# Designing an antibody Fv against a dihydrolipoamide acetyltransferase

The target was a sequence from the dihydrolipoamide acetyltransferase component of the pyruvate dehydrogenase complex of Nostocales.

Target sequence: MSRPFKIEIAESEEELKKRLQTANLGNQKEKLIMLWWIKSGQVKEQQEIGKRLAKDTSTVTRWLQKYRTGGLHELLEMKKALLCKTQNS

Starting Fv, numbered sequentially along each chain: VH: QVQLVQSGAEVKKPGASVKVSCKASGFDPLALEDHWVRQAPGQRLEWMGWILLLNGNTIYDAKFQGRVTITRDTSASTAYMELSSLRSEDTAVYYCARESLDTSSMDVWGQGTLVTVSS VL: DIVMTQSPDSLAVSLGERATINCKSSQSFSRRINGRNLFAWYQQKPGQPPKLLIYWASTRASGVPDRFSGSGSGTDFTLTISSLQAEDVAVYYCKQQVGGVTFGGGTKVEIK

This is the structural model for those sequences.
């Protein structure tokens, strides 16, 4: 008995496409593709995402938890750009 | 614009294997998956499986699990589908088809490869 | 496993008349978690590969004439050709790809 998803993808399809076109890191692309499959309705459960990406279901669960709590920033592990010079504060 | 060009027709005996190639020309950063679909004479389209272009992982339909192998050579922009332990009912036209994010559907198809299995 | 049932198996329509093709899925696509009907129609002429006609249930693919329209939700989907032309003689297949990929059995459209 599979469990349906209870997650809303906040980003538009256009935003996800743009990010997929510009993502340079393979694991960021995997996470974006996961969100795309959920947004487009292609997948019904986390186990299916794991099969498609060759990832353990626990990994997918952890990714979805990060997304739920911190959005794309947390999921993609984005970091602020390093400033070229020190801020005076 | 992407085009898919497949290898030529093949005639095989029962019990043999066949390997069909599908070469992509052009580049599409929104291309996501390559699918393989077959069609026996006068029959419906039958999905066999796909390969994820990002990492090469494959998913096969249960009907073909254990007999089909989809691979790729990224340096040659070519995917391959190999079907083993051929039977007469495997006689079909085999298609590769590419899915993109723009349509979430198979919007580019190869020309098809006829595989005939006869004793 | 999802089963896609097309009706009719074949359809003869006079030039300029409406052709209607139905496709019924064994499972509903009406869940609104993501709000998208991932359902497509393909046209296949003899000796040619299938050609994408409609995606997301109702969006026409590039270059497809506006006489083709798709509709439906849940389990019931319809392809309509509002004014049949000679070049529309083909076999039409529905397809879904939730969980996996499944094609319908096809509907042959002919000129009466």
């Amino acid at each position: 008995m599979s469990r349906p998803f209870k997650i809303e993808i906040a980003e538009s399809e256009e935003e996800l496409k743009k990010r997929l076109q510009t993502a340079n890191l393979g694991n960021q692309k995997e996470k974006l593709i996961m969100l795309w499959w959920i947004k487009s309705g292609q997948v019904k459960e986390q186990q299916e995402i794991g099969k498609r990406l060759a990832k353990d279901t626990s990994t997918v669960t952890r990714w979805l938890q990060k997304y739920r709590t911190g959005g794309l920033h947390e999921l993609l592990e984005m970091k602020k750009a390093l400033l070229c010079k020190t801020q005076n504060s | 614009q992407v085009q898919l060009v497949q290898s030529g027709a093949e005639v095989k005996k029962p019990g043999a294997s066949v390997k069909v190639s599908c070469k992509a020309s052009g580049f599409d950063p929104l291309a996501l998956e390559d699918h393989w679909v077959r069609q026996a004479p006068g029959q419906r389209l039958e999905w066999m499986g796909w390969i994820l272009l990002l990492n090469g992982n494959t998913i096969y339909d249960a009907k073909f699990q254990g007999r089909v192998t989809i691979t790729r050579d990224t340096s040659a922009s070519t995917a391959y589908m190999e079907l083993s332990s051929l039977r007469s009912e495997d006689t079909a036209v085999y298609y590769c088809a590419r899915e993109s994010l723009d349509t979430s559907s198979m919007d580019v198809w190869g020309q098809g490869t006829l595989v005939t299995v006869s004793s | 496993d999802i089963v896609m049932t097309q009706s009719p198996d074949s359809l003869a329509v006079s030039l300029g008349e409406r052709a209607t093709i139905n496709c019924k899925s064994s499972q509903s696509f009406s869940r609104r978690i993501n709000g998208r009907n991932l359902f497509a129609w393909y046209q296949q002429k003899p000796g040619q590969p299938p050609k994408l006609l409609i995606y997301w249930a109702s969006t026409r693919a590039s270059g497809v004439p506006d006489r083709f329209s798709g509709s439906g939700s849940g389990t019931d989907f319809t392809l309509t050709i509002s004014s049949l032309q000679a070049e529309d003689v083909a076999v039409y297949y529905c397809k879904q790809q939730v969980g996996g990929v499944t094609f319908g059995g096809g509907t042959k459209v002919e000129i009466k």

Every structure and binding effect described here was computed, and none was measured.

Design 1. We begin with heavy-chain Asn57→His and light-chain Leu38→Met, a variant that simulations predicted to bind less favorably than the template, the best design so far. Asn57, in CDR-H2, had hydrogen-bonded to the backbone of target Lys51 and Arg52, and histidine kept only the Lys51 bond. Methionine rested against target Gln42 just as leucine had. The lost bond was the likelier cause, though the two replacements were not separated.

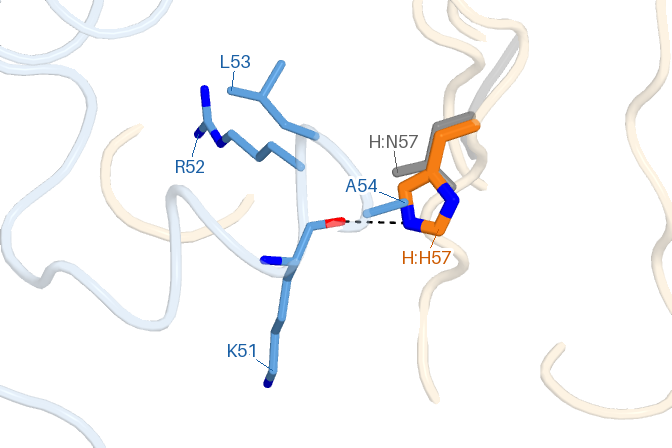
Heavy-chain Asn57→His beside target Lys51, Arg52, Leu53 and Ala54, with the old side chain gray, the new one orange and target residues blue. The close-ups each come from a single predicted structure, whose polar contacts are dashed; some don't hold up in repeat predictions, and the text doesn't count them.

Design 2. With heavy-chain Leu101→Val and light-chain Gly99→Tyr, predicted engagement of the target persisted essentially unchanged. In CDR-H3, the shorter valine stayed against target Trp36 and traded Leu20 for Lys17. Tyrosine, in CDR-L3, gave up glycine's backbone hydrogen bond to target Gln42 and found no lasting partner. That loss carried no evident cost, and the template stayed.

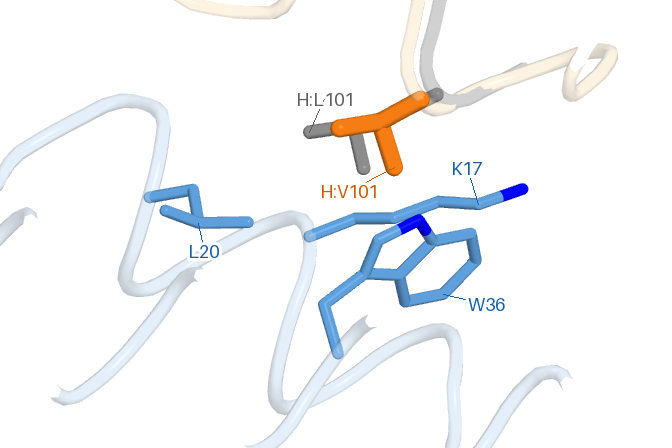
Heavy-chain Leu101→Val with target Lys17, Leu20 and Trp36.

Design 3. I'd call heavy-chain Leu30→Asp with light-chain Arg31→Lys neutral for predicted binding. Leu30, in CDR-H1, had leaned against target Gln21, and aspartate hydrogen-bonded to it instead. The new lysine only grazed target Pro4, where arginine had made no persistent contact. Position 30 apparently did not need a hydrophobic side chain, but neither replacement was kept.

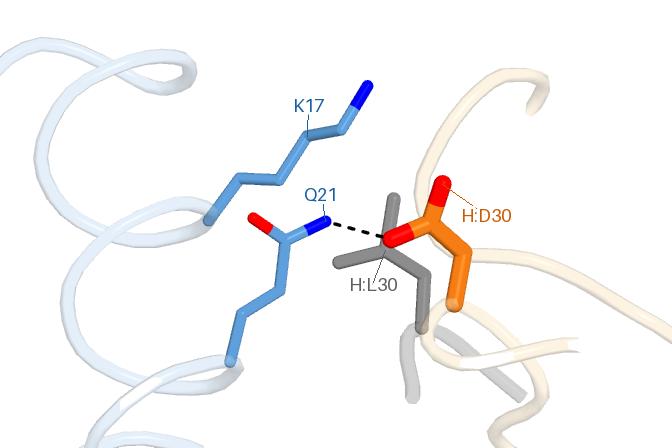
Heavy-chain Leu30→Asp near target Lys17 and Gln21.

Design 4. Binding-wise, the heavy-chain Asn57→Leu variant was predicted to be severely impaired. It could not be placed reliably on the target, so we have no new contacts to read. Notice, though, that leucine is close to asparagine in size but has no amide. I infer that the hydrogen bonds to the backbone of target Lys51 and Arg52 mattered much more than simply filling the space.

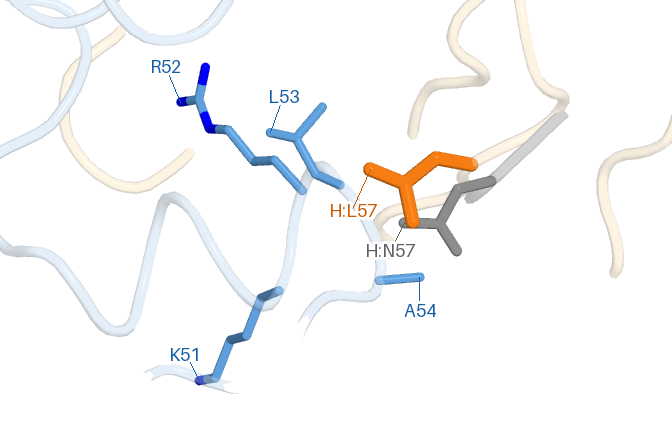
Heavy-chain Asn57→Leu, laid onto the earlier design's pose, with target Lys51, Arg52, Leu53 and Ala54.

Design 5. Heavy-chain Leu54→Arg with light-chain Arg36→Tyr was a large loss for computed binding, and the position of the Fv became uncertain. Leu54, in CDR-H2, had nestled against target Lys29, Glu30 and Ile33, while Arg36, in CDR-L1, had formed a salt bridge with target Glu13. Arginine might have clashed with the charge on target Lys29, and tyrosine could not supply an ion pair. Either could have been responsible.

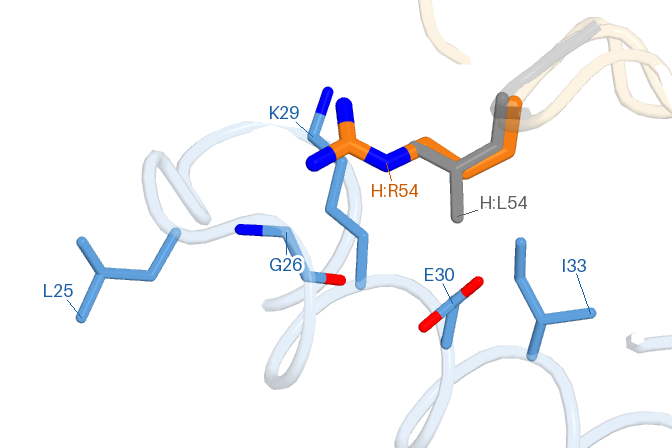
Heavy-chain Leu54→Arg among target Leu25, Gly26, Lys29, Glu30 and Ile33.

Design 6. In simulations of the complex, heavy-chain Leu30→Thr with light-chain Val98→Ile was predicted to bind more favorably than the template. Threonine lay against target Gln21 as leucine had, while isoleucine, in CDR-L3, did not hold valine's contact with target Lys44. These contacts do not explain the gain, and neither replacement can be credited alone. Both went into the new template.

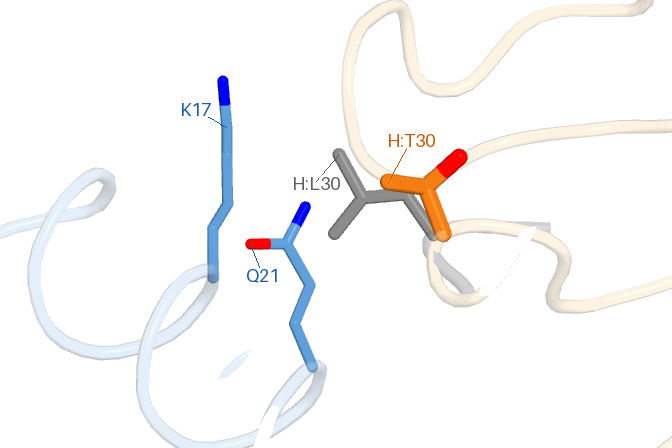
Heavy-chain Leu30→Thr near target Lys17 and Gln21.

Design 7. With heavy-chain Leu101→Phe, modelled engagement waned. In this template leucine touched target Lys17, Leu20 and Trp36, and phenylalanine kept them all while also reaching Gln21. So a wider contact was not necessarily a better one. Perhaps the rigid ring fitted this helical surface less comfortably than leucine did.

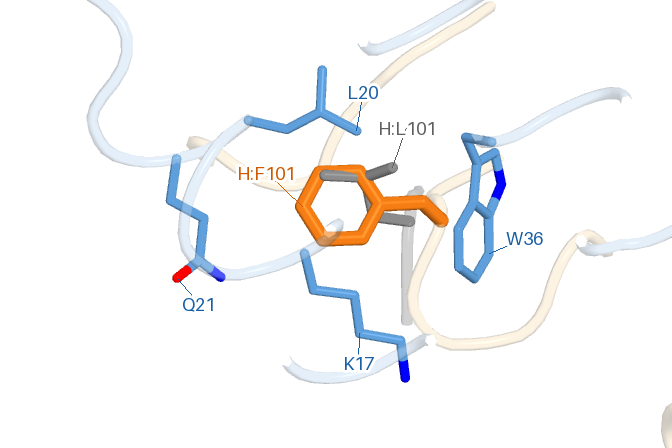
Heavy-chain Leu101→Phe with target Lys17, Leu20, Gln21 and Trp36.

Design 8. I'd call heavy-chain Ser104→Val a winner for predicted binding. Serine, in CDR-H3, had only brushed target Trp36 and Gln42, whereas valine settled against Gln42. Elsewhere, heavy-chain Glu33 gained a hydrogen bond to target Trp37. A branched, nonpolar side chain probably filled a gap that serine had left, and Val104 joined the template.

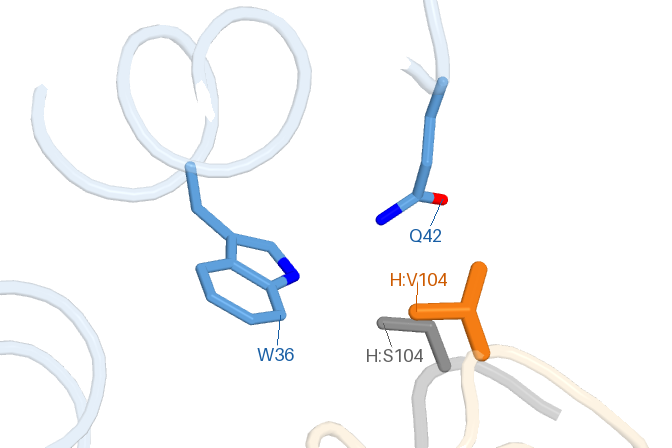
Heavy-chain Ser104→Val beside target Trp36 and Gln42.

Design 9. Binding-wise, the heavy-chain Leu32→Ala variant was predicted to be about unchanged. Alanine, in CDR-H1, was too short to maintain leucine's contact with target Ile33, and the bond from heavy-chain Glu33 to target Trp37 also disappeared. Neither contact seemed essential in this setting. With nothing gained, the template kept its leucine.

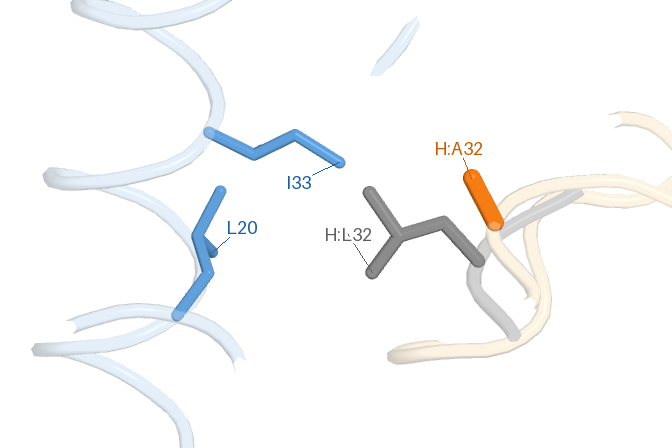
Heavy-chain Leu32→Ala near target Leu20 and Ile33.

Design 10. Heavy-chain Asn57→Tyr with light-chain Arg32→Ser was a large loss for modelled binding. Tyrosine still touched target Ala54 but made neither of asparagine's backbone bonds, and nearby heavy-chain Asn55 lost its bond to the backbone of target Leu53. Serine, in CDR-L1, also dropped arginine's bond to the backbone of target Gly41. The blame may have been shared, but the result agreed with the earlier replacements of Asn57.

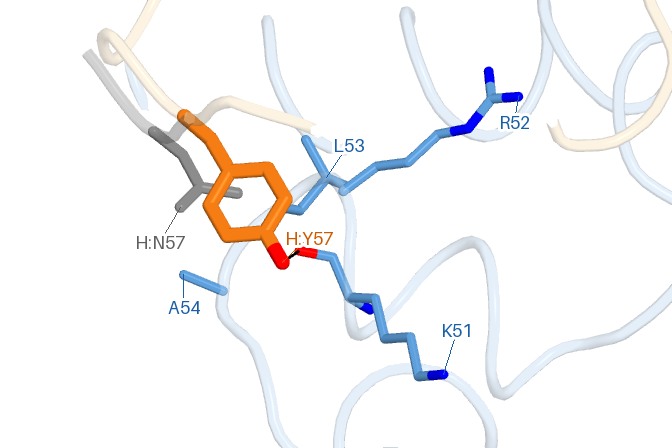
Heavy-chain Asn57→Tyr beside target Lys51, Arg52, Leu53 and Ala54.

Design 11. In simulations, the heavy-chain Leu101→Glu variant was predicted to bind far less favorably than the template. Glutamate kept leucine's contacts with target Lys17 and Trp36 and even added a hydrogen bond to Gln21. However, it formed no salt bridge with that lysine. The likely problem was the cost of stripping water from a carboxylate beside a tryptophan, which the new bond could not repay.

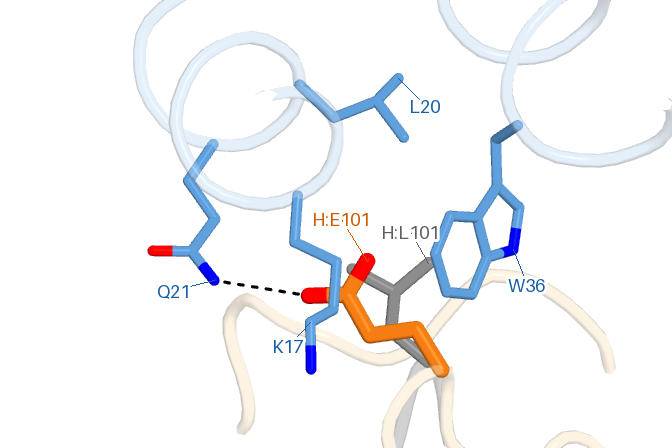
Heavy-chain Leu101→Glu with target Lys17, Leu20, Gln21 and Trp36.

Design 12. With heavy-chain Leu52→Tyr and Asn55→Tyr, predicted engagement waned sharply, and no dependable binding arrangement emerged. Leu52 had rested on target Trp37, and Asn55 had hydrogen-bonded to the backbone of target Leu53. Two bulky rings may have overcrowded the closely fitted CDR-H2 loop, although we cannot say which did the harm.

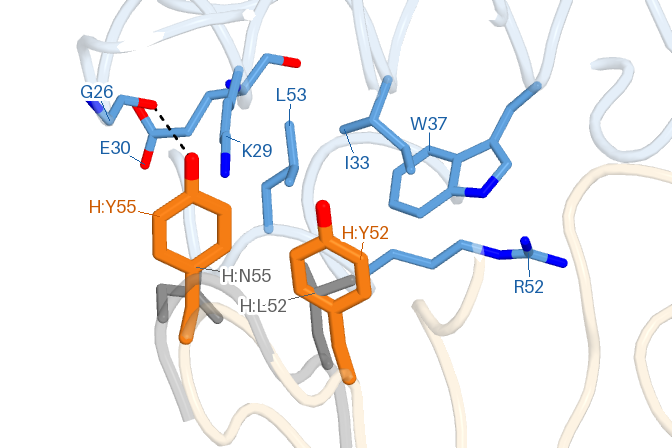
Heavy-chain Leu52→Tyr and Asn55→Tyr with target Gly26, Lys29, Glu30, Ile33, Trp37, Arg52 and Leu53.

Design 13. I'd call heavy-chain Pro29→Phe with Leu101→Phe a loser for predicted binding. At position 29, in CDR-H1, the ring touched target Gln21 as proline had. At 101 it added target Leu20 to the existing contacts with Lys17 and Trp36. As in design 7, the extra reach did not pay, which suggested that Phe101 was at least part of the trouble.

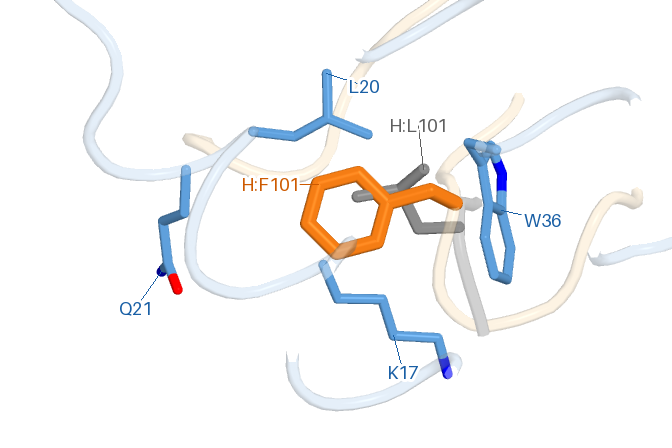
Heavy-chain Leu101→Phe against target Lys17, Leu20, Gln21 and Trp36.

Design 14. Binding-wise, heavy-chain Glu99→Leu with light-chain Phe29→Leu was predicted to be an improvement. Glu99, in CDR-H3, had only skimmed target Gln42, whereas leucine sat against target Trp36. Heavy-chain Leu32 and Val104 also closed in on that tryptophan, and Val104 reached target Ser40. Light-chain position 29 had no lasting target contact before or after. I suspect that exchanging a charge for a hydrophobic cluster helped, though the light-chain replacement might have acted indirectly. Both were carried forward.

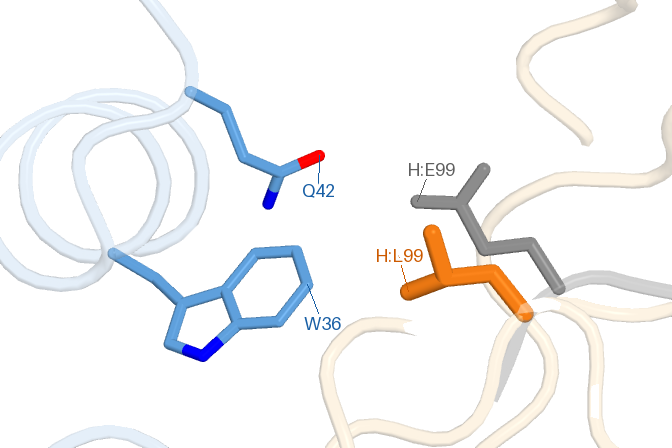
Heavy-chain Glu99→Leu beside target Trp36 and Gln42.

Design 15. Heavy-chain Pro29→Phe with Leu101→Phe, now on the updated template, was computed to be binding-neutral. Phe29 lay against target Lys17 and Gln21, where proline had only grazed Gln21. Phe101 spread beyond target Lys17 and Trp36 to Glu13, Leu16 and Leu20, and heavy-chain Asn55 gained a bond to target Glu30. The cost of this pair evidently depended on its surroundings, but it still offered no advantage and was not kept.

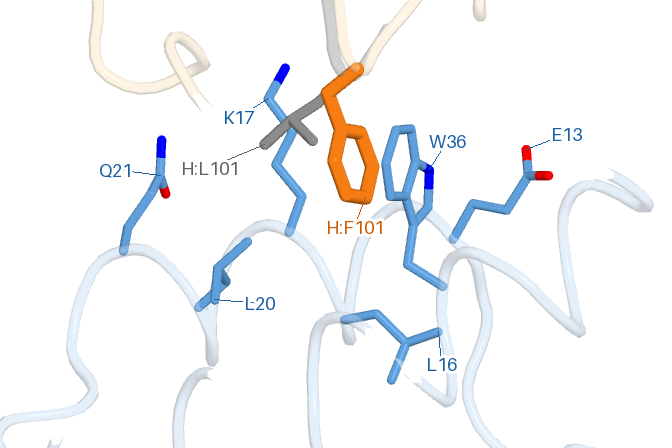
Heavy-chain Leu101→Phe with target Glu13, Leu16, Lys17, Leu20, Gln21 and Trp36.

Design 16. In simulations, the light-chain Ile33→Val variant was predicted to bind about as favorably as the template. Both side chains, in CDR-L1, rested against target Ile38 and Lys39. Valine is branched like isoleucine and one carbon smaller, and that carbon apparently contributed little. The template stayed as it was.

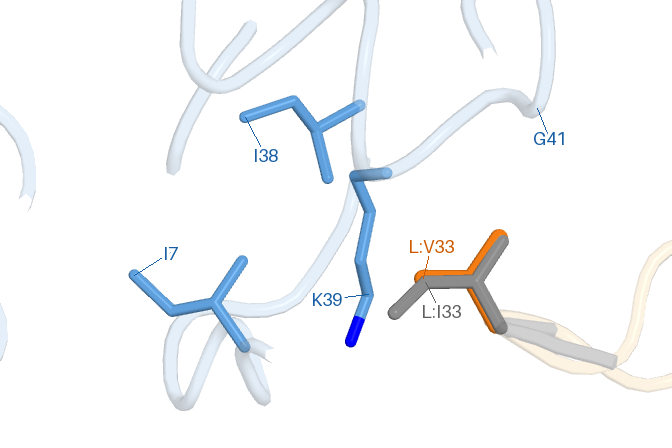
Light-chain Ile33→Val near target Ile7, Ile38, Lys39 and Gly41.

Design 17. With heavy-chain Glu33→Ser, computed engagement waned. The short serine, in CDR-H1, lost glutamate's hydrogen bond to target Trp37. Heavy-chain Thr30, Leu32 and Trp50 also slipped away from target Gln21, Ile33 and Trp37, respectively, and new contacts elsewhere did not compensate. Since design 9 had lost the same bond without penalty, glutamate may have mattered partly by holding its neighbors in place.

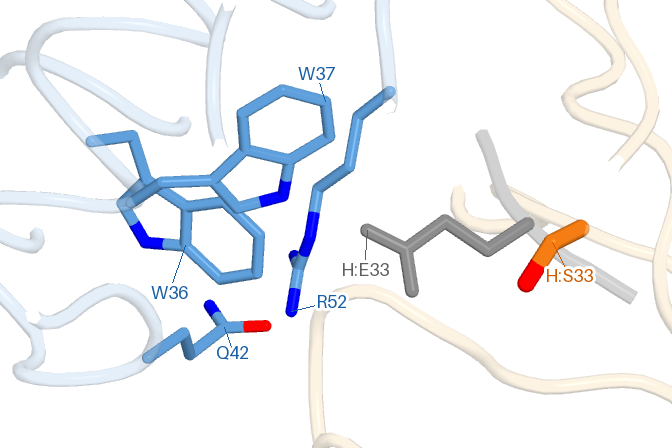
Heavy-chain Glu33→Ser with target Trp36, Trp37, Gln42 and Arg52.

Design 18. I'd call heavy-chain Leu99→Thr with Asp102→Ser a loser for modelled binding. Threonine gave up leucine's contact with target Trp36, and serine only brushed target Lys17, where aspartate had formed a salt bridge. Heavy-chain Glu33 and Trp50 also lost hold of target Trp37. Poorer hydrophobic cover and the missing ion pair were both plausible causes, and the template was retained.

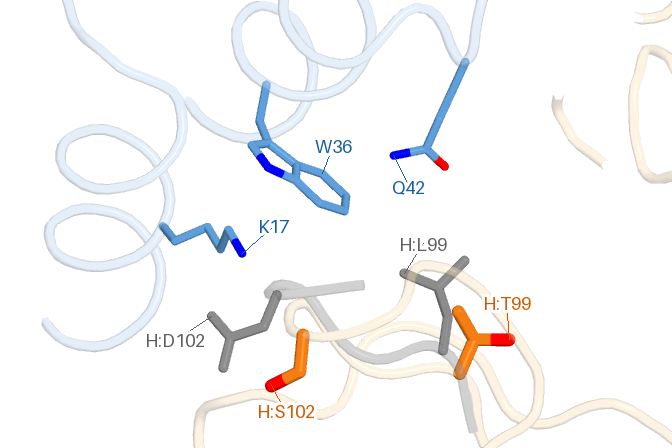
Heavy-chain Leu99→Thr and Asp102→Ser with target Lys17, Trp36 and Gln42.

The best design overall was design 14, which carried heavy-chain Leu30→Thr, Glu99→Leu and Ser104→Val with light-chain Phe29→Leu and Val98→Ile. It was predicted to bind far better than the starting Fv, and its interface was modelled with confidence.

Final sequence: VH: QVQLVQSGAEVKKPGASVKVSCKASGFDPTALEDHWVRQAPGQRLEWMGWILLLNGNTIYDAKFQGRVTITRDTSASTAYMELSSLRSEDTAVYYCARLSLDTVSMDVWGQGTLVTVSS VL: DIVMTQSPDSLAVSLGERATINCKSSQSLSRRINGRNLFAWYQQKPGQPPKLLIYWASTRASGVPDRFSGSGSGTDFTLTISSLQAEDVAVYYCKQQIGGVTFGGGTKVEIK

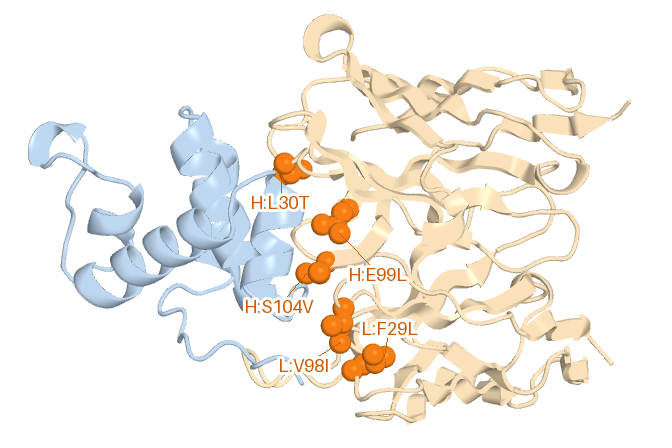
The whole final complex, with the target pale blue, the binder pale orange and side chains that differ from the start as orange spheres.

So what does this target want from a binder? The predictions favored aliphatic side chains around target Trp36, supplied by heavy-chain Leu99, Leu101 and Val104. At position 101, a negative charge was very costly, and an aromatic ring never helped. Beside target Trp37, they favored keeping heavy-chain Glu33, with Trp50 and Leu52 resting against the same residue.

They also favored small amides facing the target backbone from Lys51 to Leu53. The clearest case was heavy-chain Asn57, where every variant fared worse. The evidence for heavy-chain Asn55, Leu52 and Leu54 came only from paired replacements, as did that for the salt bridges from heavy-chain Asp102 to target Lys17 and from light-chain Arg36 to target Glu13. Heavy-chain positions 30 and 32 and light-chain position 33 appeared more forgiving.

On these predictions, I would keep those hydrogen bonds and ion pairs, avoid bulky replacements in CDR-H2 and unpaired charges beside target Trp36, and never assume that touching more of the target means better predicted binding.